Side-chain changes in an antibody Fv directed at an ACT domain-containing protein

The site on this ACT domain-containing protein from Pseudomonadota sets a charged helix beside loops rich in small residues and proline. A binder must satisfy polar groups there while covering nonpolar surface.

Target: MSGETDLRRLLSGMRPELRPGTYVFVLVADGRVPAGLAPVLTFREAEGLTLILTEDEAARAGLPGAFPCRWITLAVHSSLAAVGFLAAVTQRLAEAGIAVNAVSAVHHDHLFVPVARAEEAMRLLRDLAGGTAC

Starting Fv: VH: QVQLVQSGAEVKKPGASVKVSCKAFGYTFTDYYIHWVRQAPGQGLEWVGWIKPKNGFTNYAQKFQGRVTMTRDTSISTAYMELSRLRSDDTAVYYCARSLSVFAYPDIWGQGTMVTVSS VL: DIQMTQSPSSVSASVGDRVTIACRASESVLENLNWYQQRPGKAPQLLIYAADTLQSGVPSRFSGSGSGTDFTLTINSLQPEDFATYYCQQSYYQPSTFGGGTKLEIK

Backbone model:
């Protein structure tokens, strides 16, 4: 039921999984999800509603798209109360100059990385998981 | 070597159609969108549309809607752009270019295909 | 459609000069702004993407800056091979649109 909180177990047990498809961030200023869309994420900000959509959905709906990206799920079950896991993961990507947008959900952490850097990000994350056996 | 190689120059009369090919080398054709961009003599660049080779989805600029058809043949890694009911103002160099996302930048361009429409 | 306005439309400069080219979008395109170089008779080549990131193999004398609506391309210490036409392009909105171009000529 509850997720893992131990940093070493999270890192060593992390199973990065590259999800199919390409995604974009979209801002809808009126704060409403357009009909017929199925966002991966909605997040309400003062400027409007942020969505993560497949790029196909965004293009078909005539919506703009920022940060074309791939979706990586960290398959280890992490607790929302875990300390340092996303920090360690995002720090490793930052050392390689890879931009990342992270989402912590109830069961998993998720990463959105630039389309051009996604395979490199996957290699680095697999190395991080394999190299942290302590 | 990653490259896009286009078919040769075409001379057409008004009202005809033209079909330009763009063959991909050195990469996985279905991983990238193919854009078509044209440039009239002495003018800037104008986006015509894109095709997603993996599933054949297309998006055309409104100016070309109803006159342009983009297709592909994944077995030979080739994209096509067909423009019908040609007019003299369709005279341009037509480029294909690839991108990983339609919201990203085309990084590799074909050499261009001159299409001349004259009466 | 998003209008992309480049200025100047042309500039004459000498080898070794510093040149700055401006690009303005009619609405914010965030950082989804790209720069291309087109030599006479050749296809465009990508120089800069995401406003400020150099494409692999592009000399460091090229740099980009800006966000939102106002962007610049800067060429430090101009070289003979840099005499070309430069285009900005936004990729945030569909359809993607290009600036009118800036022709850089040798003085």
């Amino acid at each position: 039921m509850s997720g893992e909180t131990d940093l070493r177990r999270l890192l060593s047990g992390m199973r990065p999984e590259l999800r199919p498809g390409t995604y974009v961030f979209v801002l809808v200023a009126d704060g409403r999800v357009p009909a017929g869309l199925a966002p991966v994420l909605t997040f309400r900000e003062a400027e409007g509603l942020t969505l993560i959509l497949t790029e196909d959905e965004a293009a078909r709906a005539g919506l703009p798209g920022a940060f074309p990206c791939r979706w990586i799920t960290l398959a280890v079950h992490s607790s929302l109360a875990a300390v340092g896991f996303l920090a360690a993961v995002t720090q490793r990507l930052a050392e390689a100059g890879i931009a990342v947008n992270a989402v912590s959900a109830v069961h998993h952490d998720h990463l959105f990385v630039p389309v051009a850097r996604a395979e490199e990000a996957m290699r680095l994350l697999r190395d991080l998981a394999g190299g942290t056996a302590c | 070597q990653v490259q896009l190689v286009q078919s040769g120059a075409e001379v057409k009369k008004p009202g005809a159609s033209v079909k330009v090919s763009c063959k991909a080398f050195g990469y996985t054709f279905t991983d990238y969108y193919i854009h078509w961009v044209r440039q009239a003599p002495g003018q800037g660049l104008e986006w015509v549309g894109w095709i997603k080779p993996k599933n054949g989805f297309t998006n055309y600029a409104q100016k070309f809607q109803g006159r342009v058809t983009m297709t592909r043949d994944t077995s030979i890694s080739t994209a096509y752009m067909e423009l019908s009911r040609l007019r003299s103002d369709d005279t341009a160099v037509y480029y294909c270019a690839r991108s990983l996302s339609v919201f990203a930048y085309p990084d590799i361009w074909g050499q261009g295909t001159m299409v001349t429409v004259s009466s | 459609d998003i209008q992309m306005t480049q200025s100047p439309s042309s500039v004459s400069a000498s080898v070794g000069d510093r040149v700055t080219i401006a690009c303005r979008a009619s609405e914010s395109v965030l950082e989804n702004l790209n720069w291309y170089q087109q030599r006479p008779g050749k296809a465009p080549q990508l120089l800069i993407y995401a406003a400020d990131t150099l494409q692999s193999g592009v000399p460091s004398r090229f740099s980009g800056s800006g966000s939102g609506t106002d962007f610049t391309l800067t060429i430090n210490s101009l070289q003979p091979e840099d005499f070309a036409t430069y285009y900005c392009q936004q990729s945030y909105y569909q359809p993607s649109t290009f600036g009118g171009g800036t022709k850089l000529e040798i003085k």

All structures and effects described here are computed predictions, untested by experiment. Numbering is sequential along each chain and follows no antibody convention. Each candidate is made from and compared with the template, the best design so far.

Candidate 1 changes light-chain Leu30, which grazes target Ala66, to Phe, and light-chain Gln94, which has no stable contact, to Val. The modelled interaction gets weaker. Both new residues engage the target as little as the old ones, leaving the loss unexplained.

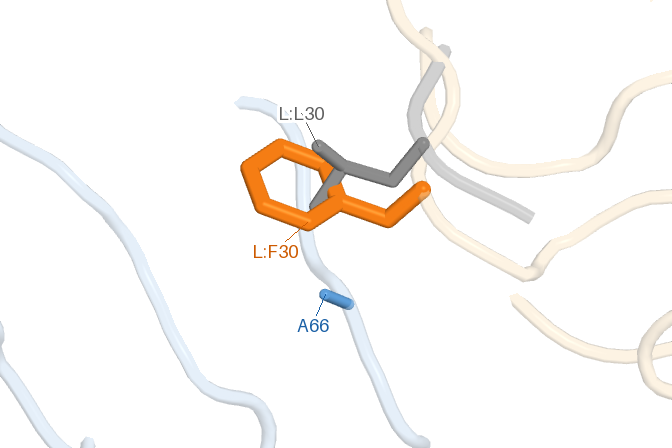
Light-chain Leu30 to Phe beside target Ala66, with the old side chain gray, the new one orange and the target blue. Only one of the repeated predictions is pictured each time, with dashes for its possible hydrogen bonds; the discussion ignores those that don't recur across predictions.

Candidate 2 pairs light-chain Leu30 to Phe with heavy-chain Val102 to Ala, where the backbone hydrogen-bonds to target Glu55. The pair is predicted to improve binding and becomes the template. Ala102 keeps that bond, Phe30 now rests against target Ala66, and light-chain Asn32 gains a hydrogen bond to the target Phe67 backbone. The smaller alanine may let the loops settle closer, though neither change is tested alone.

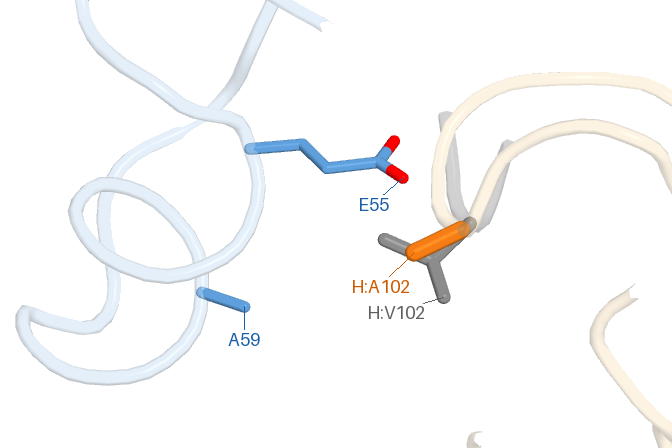
Heavy-chain Val102 to Ala, with target Glu55 and Ala59.

Candidate 3 changes heavy-chain Ala102, bonded to target Glu55, to His, and heavy-chain Tyr105, which brushes target Ala116, to Asp. It is expected to be a much weaker binder. No reliable pose emerges, so crowding by histidine is only a possible cause.

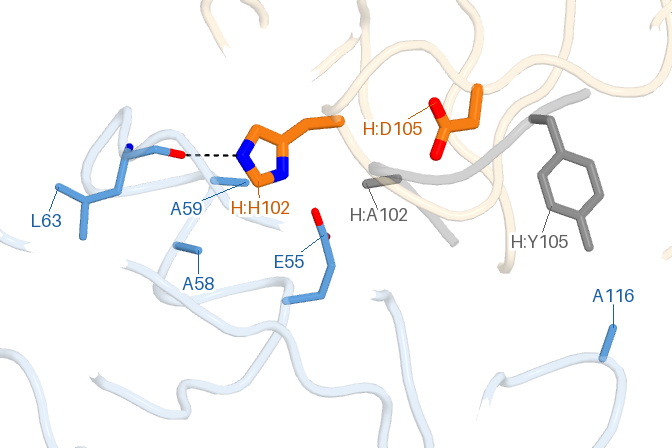
Heavy-chain Ala102 to His and Tyr105 to Asp, with target Glu55, Ala58, Ala59, Leu63 and Ala116.

Candidate 4 combines heavy-chain Tyr33 to Asp and Asn55 to Leu with light-chain Tyr92 to Trp. Tyr33 hydrogen-bonds to target Glu55 and Asp56, Asn55 grazes that aspartate, and Tyr92 covers target Pro64 through Ala66. The modelled interaction gets far weaker, and the pose is uncertain. Replacing a hydrogen-bond donor with a carboxylate beside two acids plausibly causes repulsion, although the other changes may contribute.

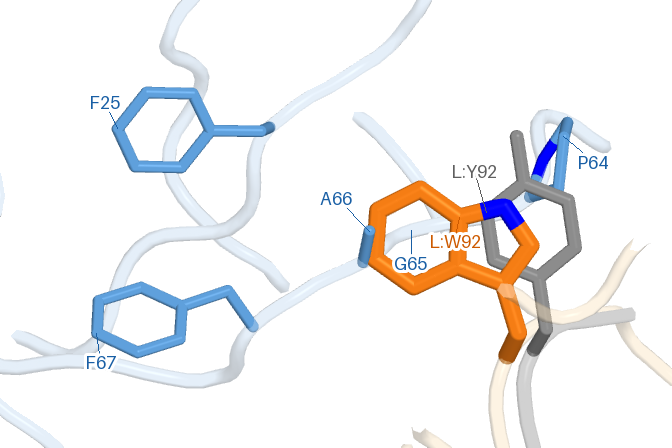
Light-chain Tyr92 to Trp, laid onto the template pose, with target Phe25 and Pro64 through Phe67.

Candidate 5 changes heavy-chain Ala104, at the edge of target Pro68, to Val, and light-chain Asn32, which hydrogen-bonds to the backbone of target Gly65 and Phe67, to Leu. This is predicted to impair binding. Val104 meets the proline more fully, but Leu32 cannot form the hydrogen bonds, and light-chain Phe30 loses its packing. The added nonpolar contact apparently fails to offset these losses.

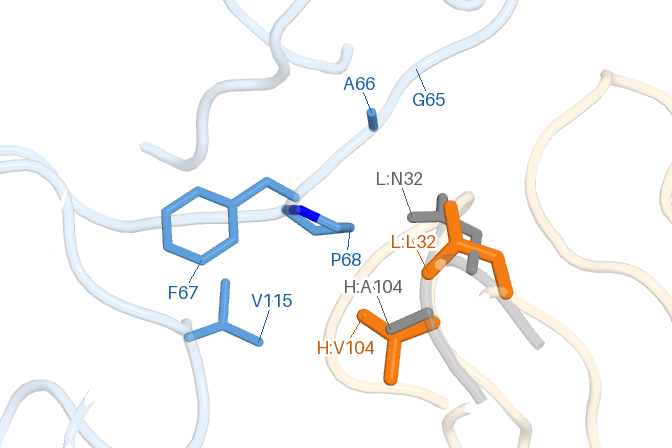
Light-chain Asn32 to Leu and heavy-chain Ala104 to Val, with target Gly65 through Pro68 and Val115.

Candidate 6 makes heavy-chain Phe57 to Tyr, light-chain Phe30 to Ser and light-chain Tyr92 to Phe changes. The original rings lie against target Arg60, Ala66 and Pro64 through Ala66, respectively. The set is predicted to be deleterious. Both new rings preserve their contacts, but Ser30 scarcely reaches target Ala66, and light-chain Asn32 loses its bond to target Phe67. Lost bulk at position 30 is a plausible contributor.

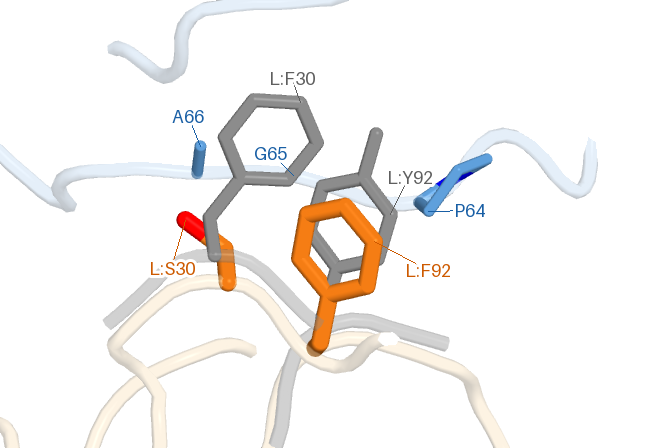
Light-chain Tyr92 to Phe and Phe30 to Ser, with target Pro64, Gly65 and Ala66.

Candidate 7 changes heavy-chain Tyr105 to Gly, light-chain Tyr93 to Gly and light-chain Gln94 to Val. Tyr105 brushes target Ala116, Tyr93 lies against target Pro64, and Gln94 has no lasting contact. The modelled interaction gets stronger, and all three changes enter the template. The new residues make little contact, while heavy-chain Phe103 trades target Ala59 for Pro68. Removing two rings may let the loops adjust, but the contacts offer no clear explanation.

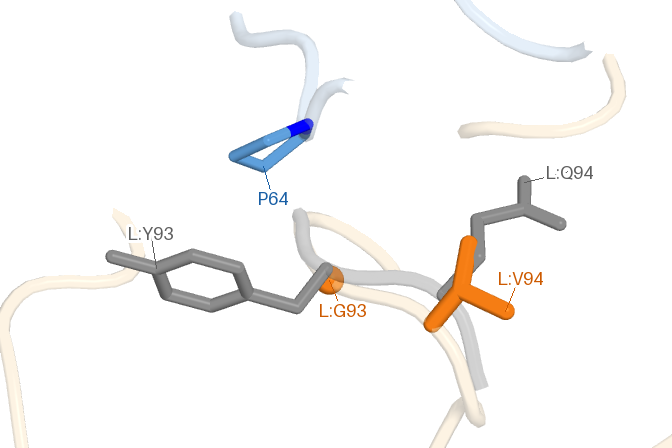
Light-chain Tyr93 to Gly and Gln94 to Val, with target Pro64.

Candidate 8 changes heavy-chain Phe103 to Gly and light-chain Gly93 to Ala. Phe103 nestles among target Val24, Glu55, Ala58, Pro64, Gly65 and Pro68, whereas Gly93 only skims target Pro64. The pair is predicted to impair binding severely. No dependable pose results, but removing the ring probably empties the nonpolar center of the interface.

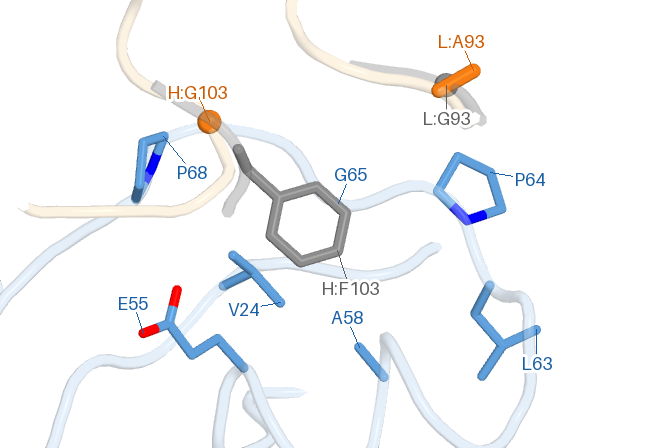
Heavy-chain Phe103 to Gly and light-chain Gly93 to Ala, laid onto the template pose, with target Val24, Glu55, Ala58, Pro64 and Pro68.

Candidate 9 changes heavy-chain Ser101 to Tyr and Ala102 to Tyr. Both original residues hydrogen-bond to target Glu55, and the serine also contacts target Pro68. A weaker binder is expected. Tyr101 keeps the proline contact, and Tyr102 lies along the target helix and bonds to the target Leu63 backbone. However, the pose shifts, both bonds to Glu55 disappear, and heavy-chain Tyr33 loses its bond to target Asp56. The new contacts, including a salt bridge from heavy-chain Lys52 to target Glu55, seem insufficient compensation.

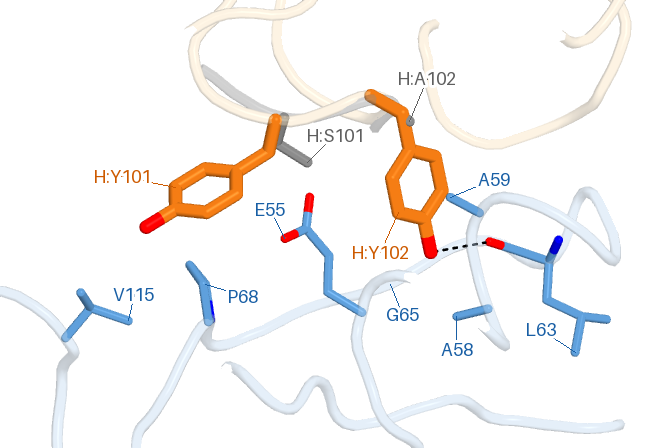
Heavy-chain Ser101 to Tyr and Ala102 to Tyr, with the template laid onto the new pose near target Glu55, Ala58, Ala59, Leu63 and Pro68.

Candidate 10 changes heavy-chain Asn59, which grazes target Ala59, to Asp, and light-chain Tyr92, which covers target Pro64 through Ala66, to Asp. The combination is predicted to be strongly deleterious and yields no trustworthy pose. Carboxylates are costly to strip of water and probably suit these nonpolar patches poorly.

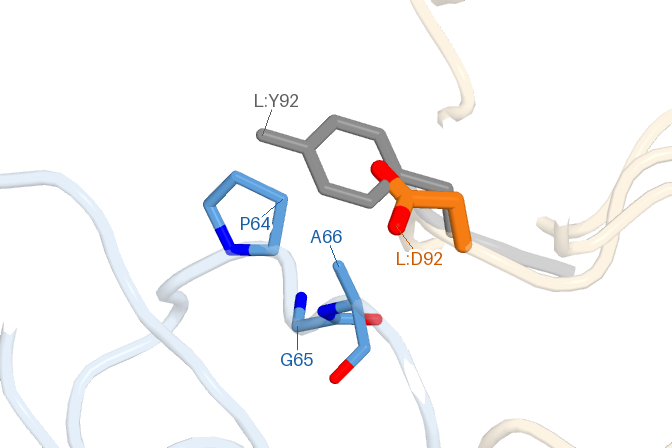
Light-chain Tyr92 to Asp, laid onto the template pose, with target Pro64, Gly65 and Ala66.

Candidate 11 combines heavy-chain Leu100 to Ile and Phe103 to Trp with light-chain Ser91 to Asp. Leu100 contacts target Val115 and Ala116, Phe103 sits between the target helix and loop, and Ser91 skims target Gly65. The modelled interaction gets weaker. Trp103 adds a bond to the target Leu63 backbone, Asp91 stays marginal, and Ile100 loses target Ala116. Hydrogen bonds to target Asp56 and Phe67 and the packing of light-chain Phe30 also vanish, perhaps because the larger ring displaces neighboring loops.

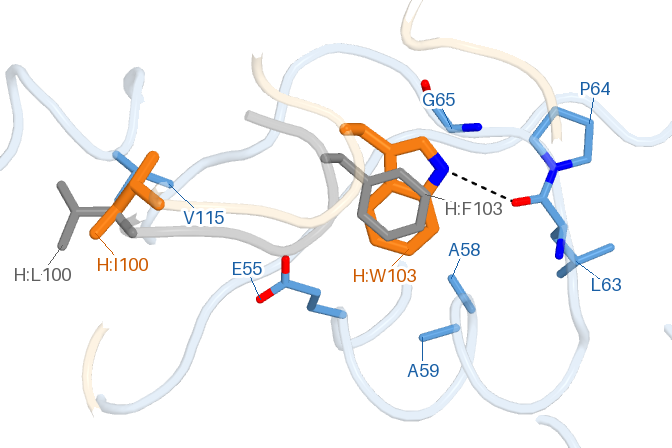
Heavy-chain Phe103 to Trp and Leu100 to Ile, with target Glu55, Ala58, Leu63, Pro64 and Val115.

Candidate 12 changes heavy-chain Phe57, against target Arg60, to Asn, and light-chain Asn32, bonded to target Gly65 and Phe67, to Asp. The pair is predicted to be neutral, so the template stays. Asn57 makes no stable contact, while Asp32 keeps only the Phe67 bond and rests against target Ala66. Either the lost contacts matter little or the effects cancel.

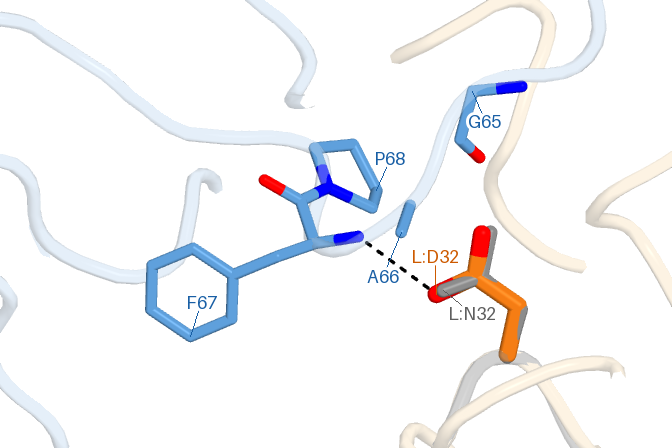
Light-chain Asn32 to Asp, with target Gly65 through Pro68.

Candidate 13 changes light-chain Asp52 to Ser and Pro95 to Arg, neither position having a persistent target contact. This is predicted to be beneficial, and both changes are kept. The new side chains also stay clear of the target, but light-chain Val94 now meets target Gly62. Replacing the adjacent proline may free that loop, although its effect is not isolated.

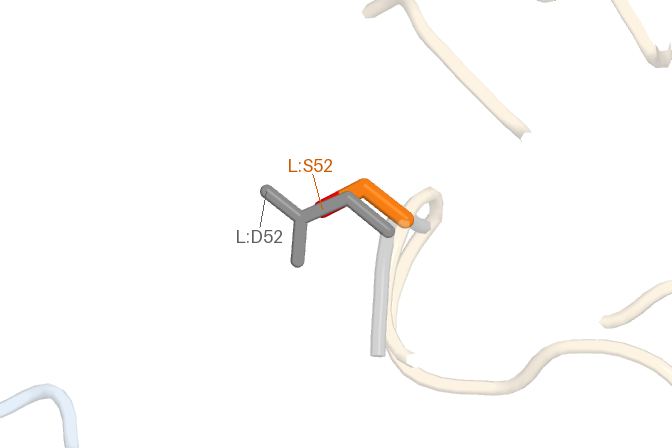
Light-chain Asp52 to Ser, with no target residue near enough to show.

Candidate 14 changes light-chain Tyr49, a framework residue against target Ala116, to Leu, and light-chain Tyr92, over target Pro64 through Ala66, to Gly. It is expected to be a weaker binder. Leu49 loses contact, Gly92 keeps only the backbone bond to target Gly65, and light-chain Asn32 loses its bond to target Phe67. Light-chain Phe30 spreads onto target Pro64 and Gly65, apparently without making up for the two rings.

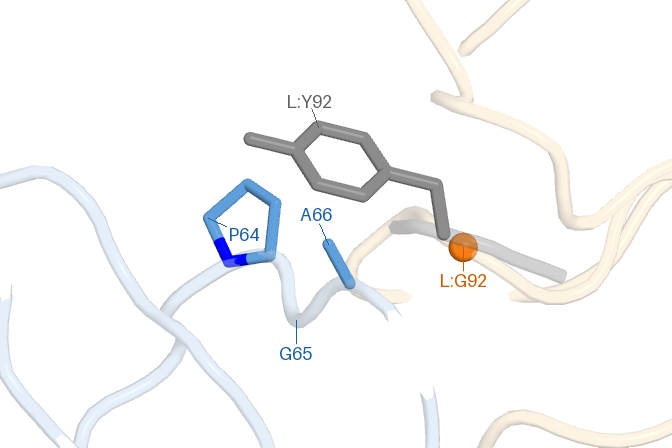
Light-chain Tyr92 to Gly, with target Pro64, Gly65 and Ala66.

Candidate 13 ranks highest overall and is expected to be a much stronger binder than the starting Fv. It carries heavy-chain Ala102 and Gly105 with light-chain Phe30, Ser52, Gly93, Val94 and Arg95.

Final Fv: VH: QVQLVQSGAEVKKPGASVKVSCKAFGYTFTDYYIHWVRQAPGQGLEWVGWIKPKNGFTNYAQKFQGRVTMTRDTSISTAYMELSRLRSDDTAVYYCARSLSAFAGPDIWGQGTMVTVSS VL: DIQMTQSPSSVSASVGDRVTIACRASESVFENLNWYQQRPGKAPQLLIYAASTLQSGVPSRFSGSGSGTDFTLTINSLQPEDFATYYCQQSYGVRSTFGGGTKLEIK

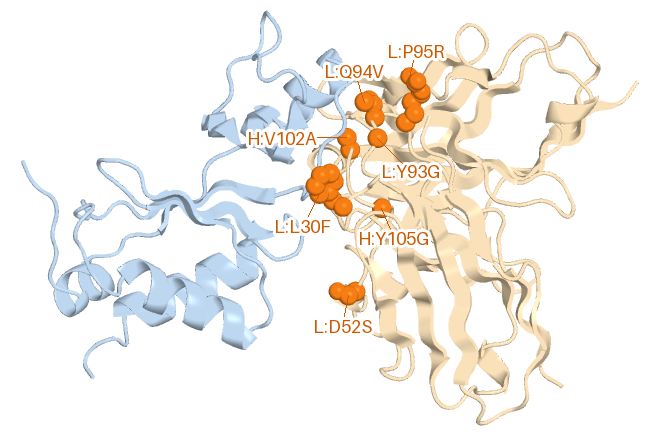
The final complex, with the target pale blue, the binder pale orange and side chains that differ from the start as orange spheres.

The predictions favor a phenyl ring at heavy-chain 103, between the target helix and loop, with a small neighbor at 102. Target Glu55 and Asp56 are best met by hydrogen-bond donors and a positive charge, supplied by heavy-chain Tyr33, Ser101, Lys52 and the Ala102 backbone. Along target Pro64 through Phe67, the preferred design has aromatic cover from light-chain Tyr92 and Phe30 and a polar side chain at light-chain 32. Heavy-chain Leu100 and light-chain Tyr49 cover the patch around target Ala116.

Because the changes come in groups, individual assignments remain inferences. With that caution, the predictions disfavor bulky residues at heavy-chain 101 and 102, removing or enlarging the ring at heavy-chain 103, an acid at heavy-chain 33, and replacing light-chain Tyr92.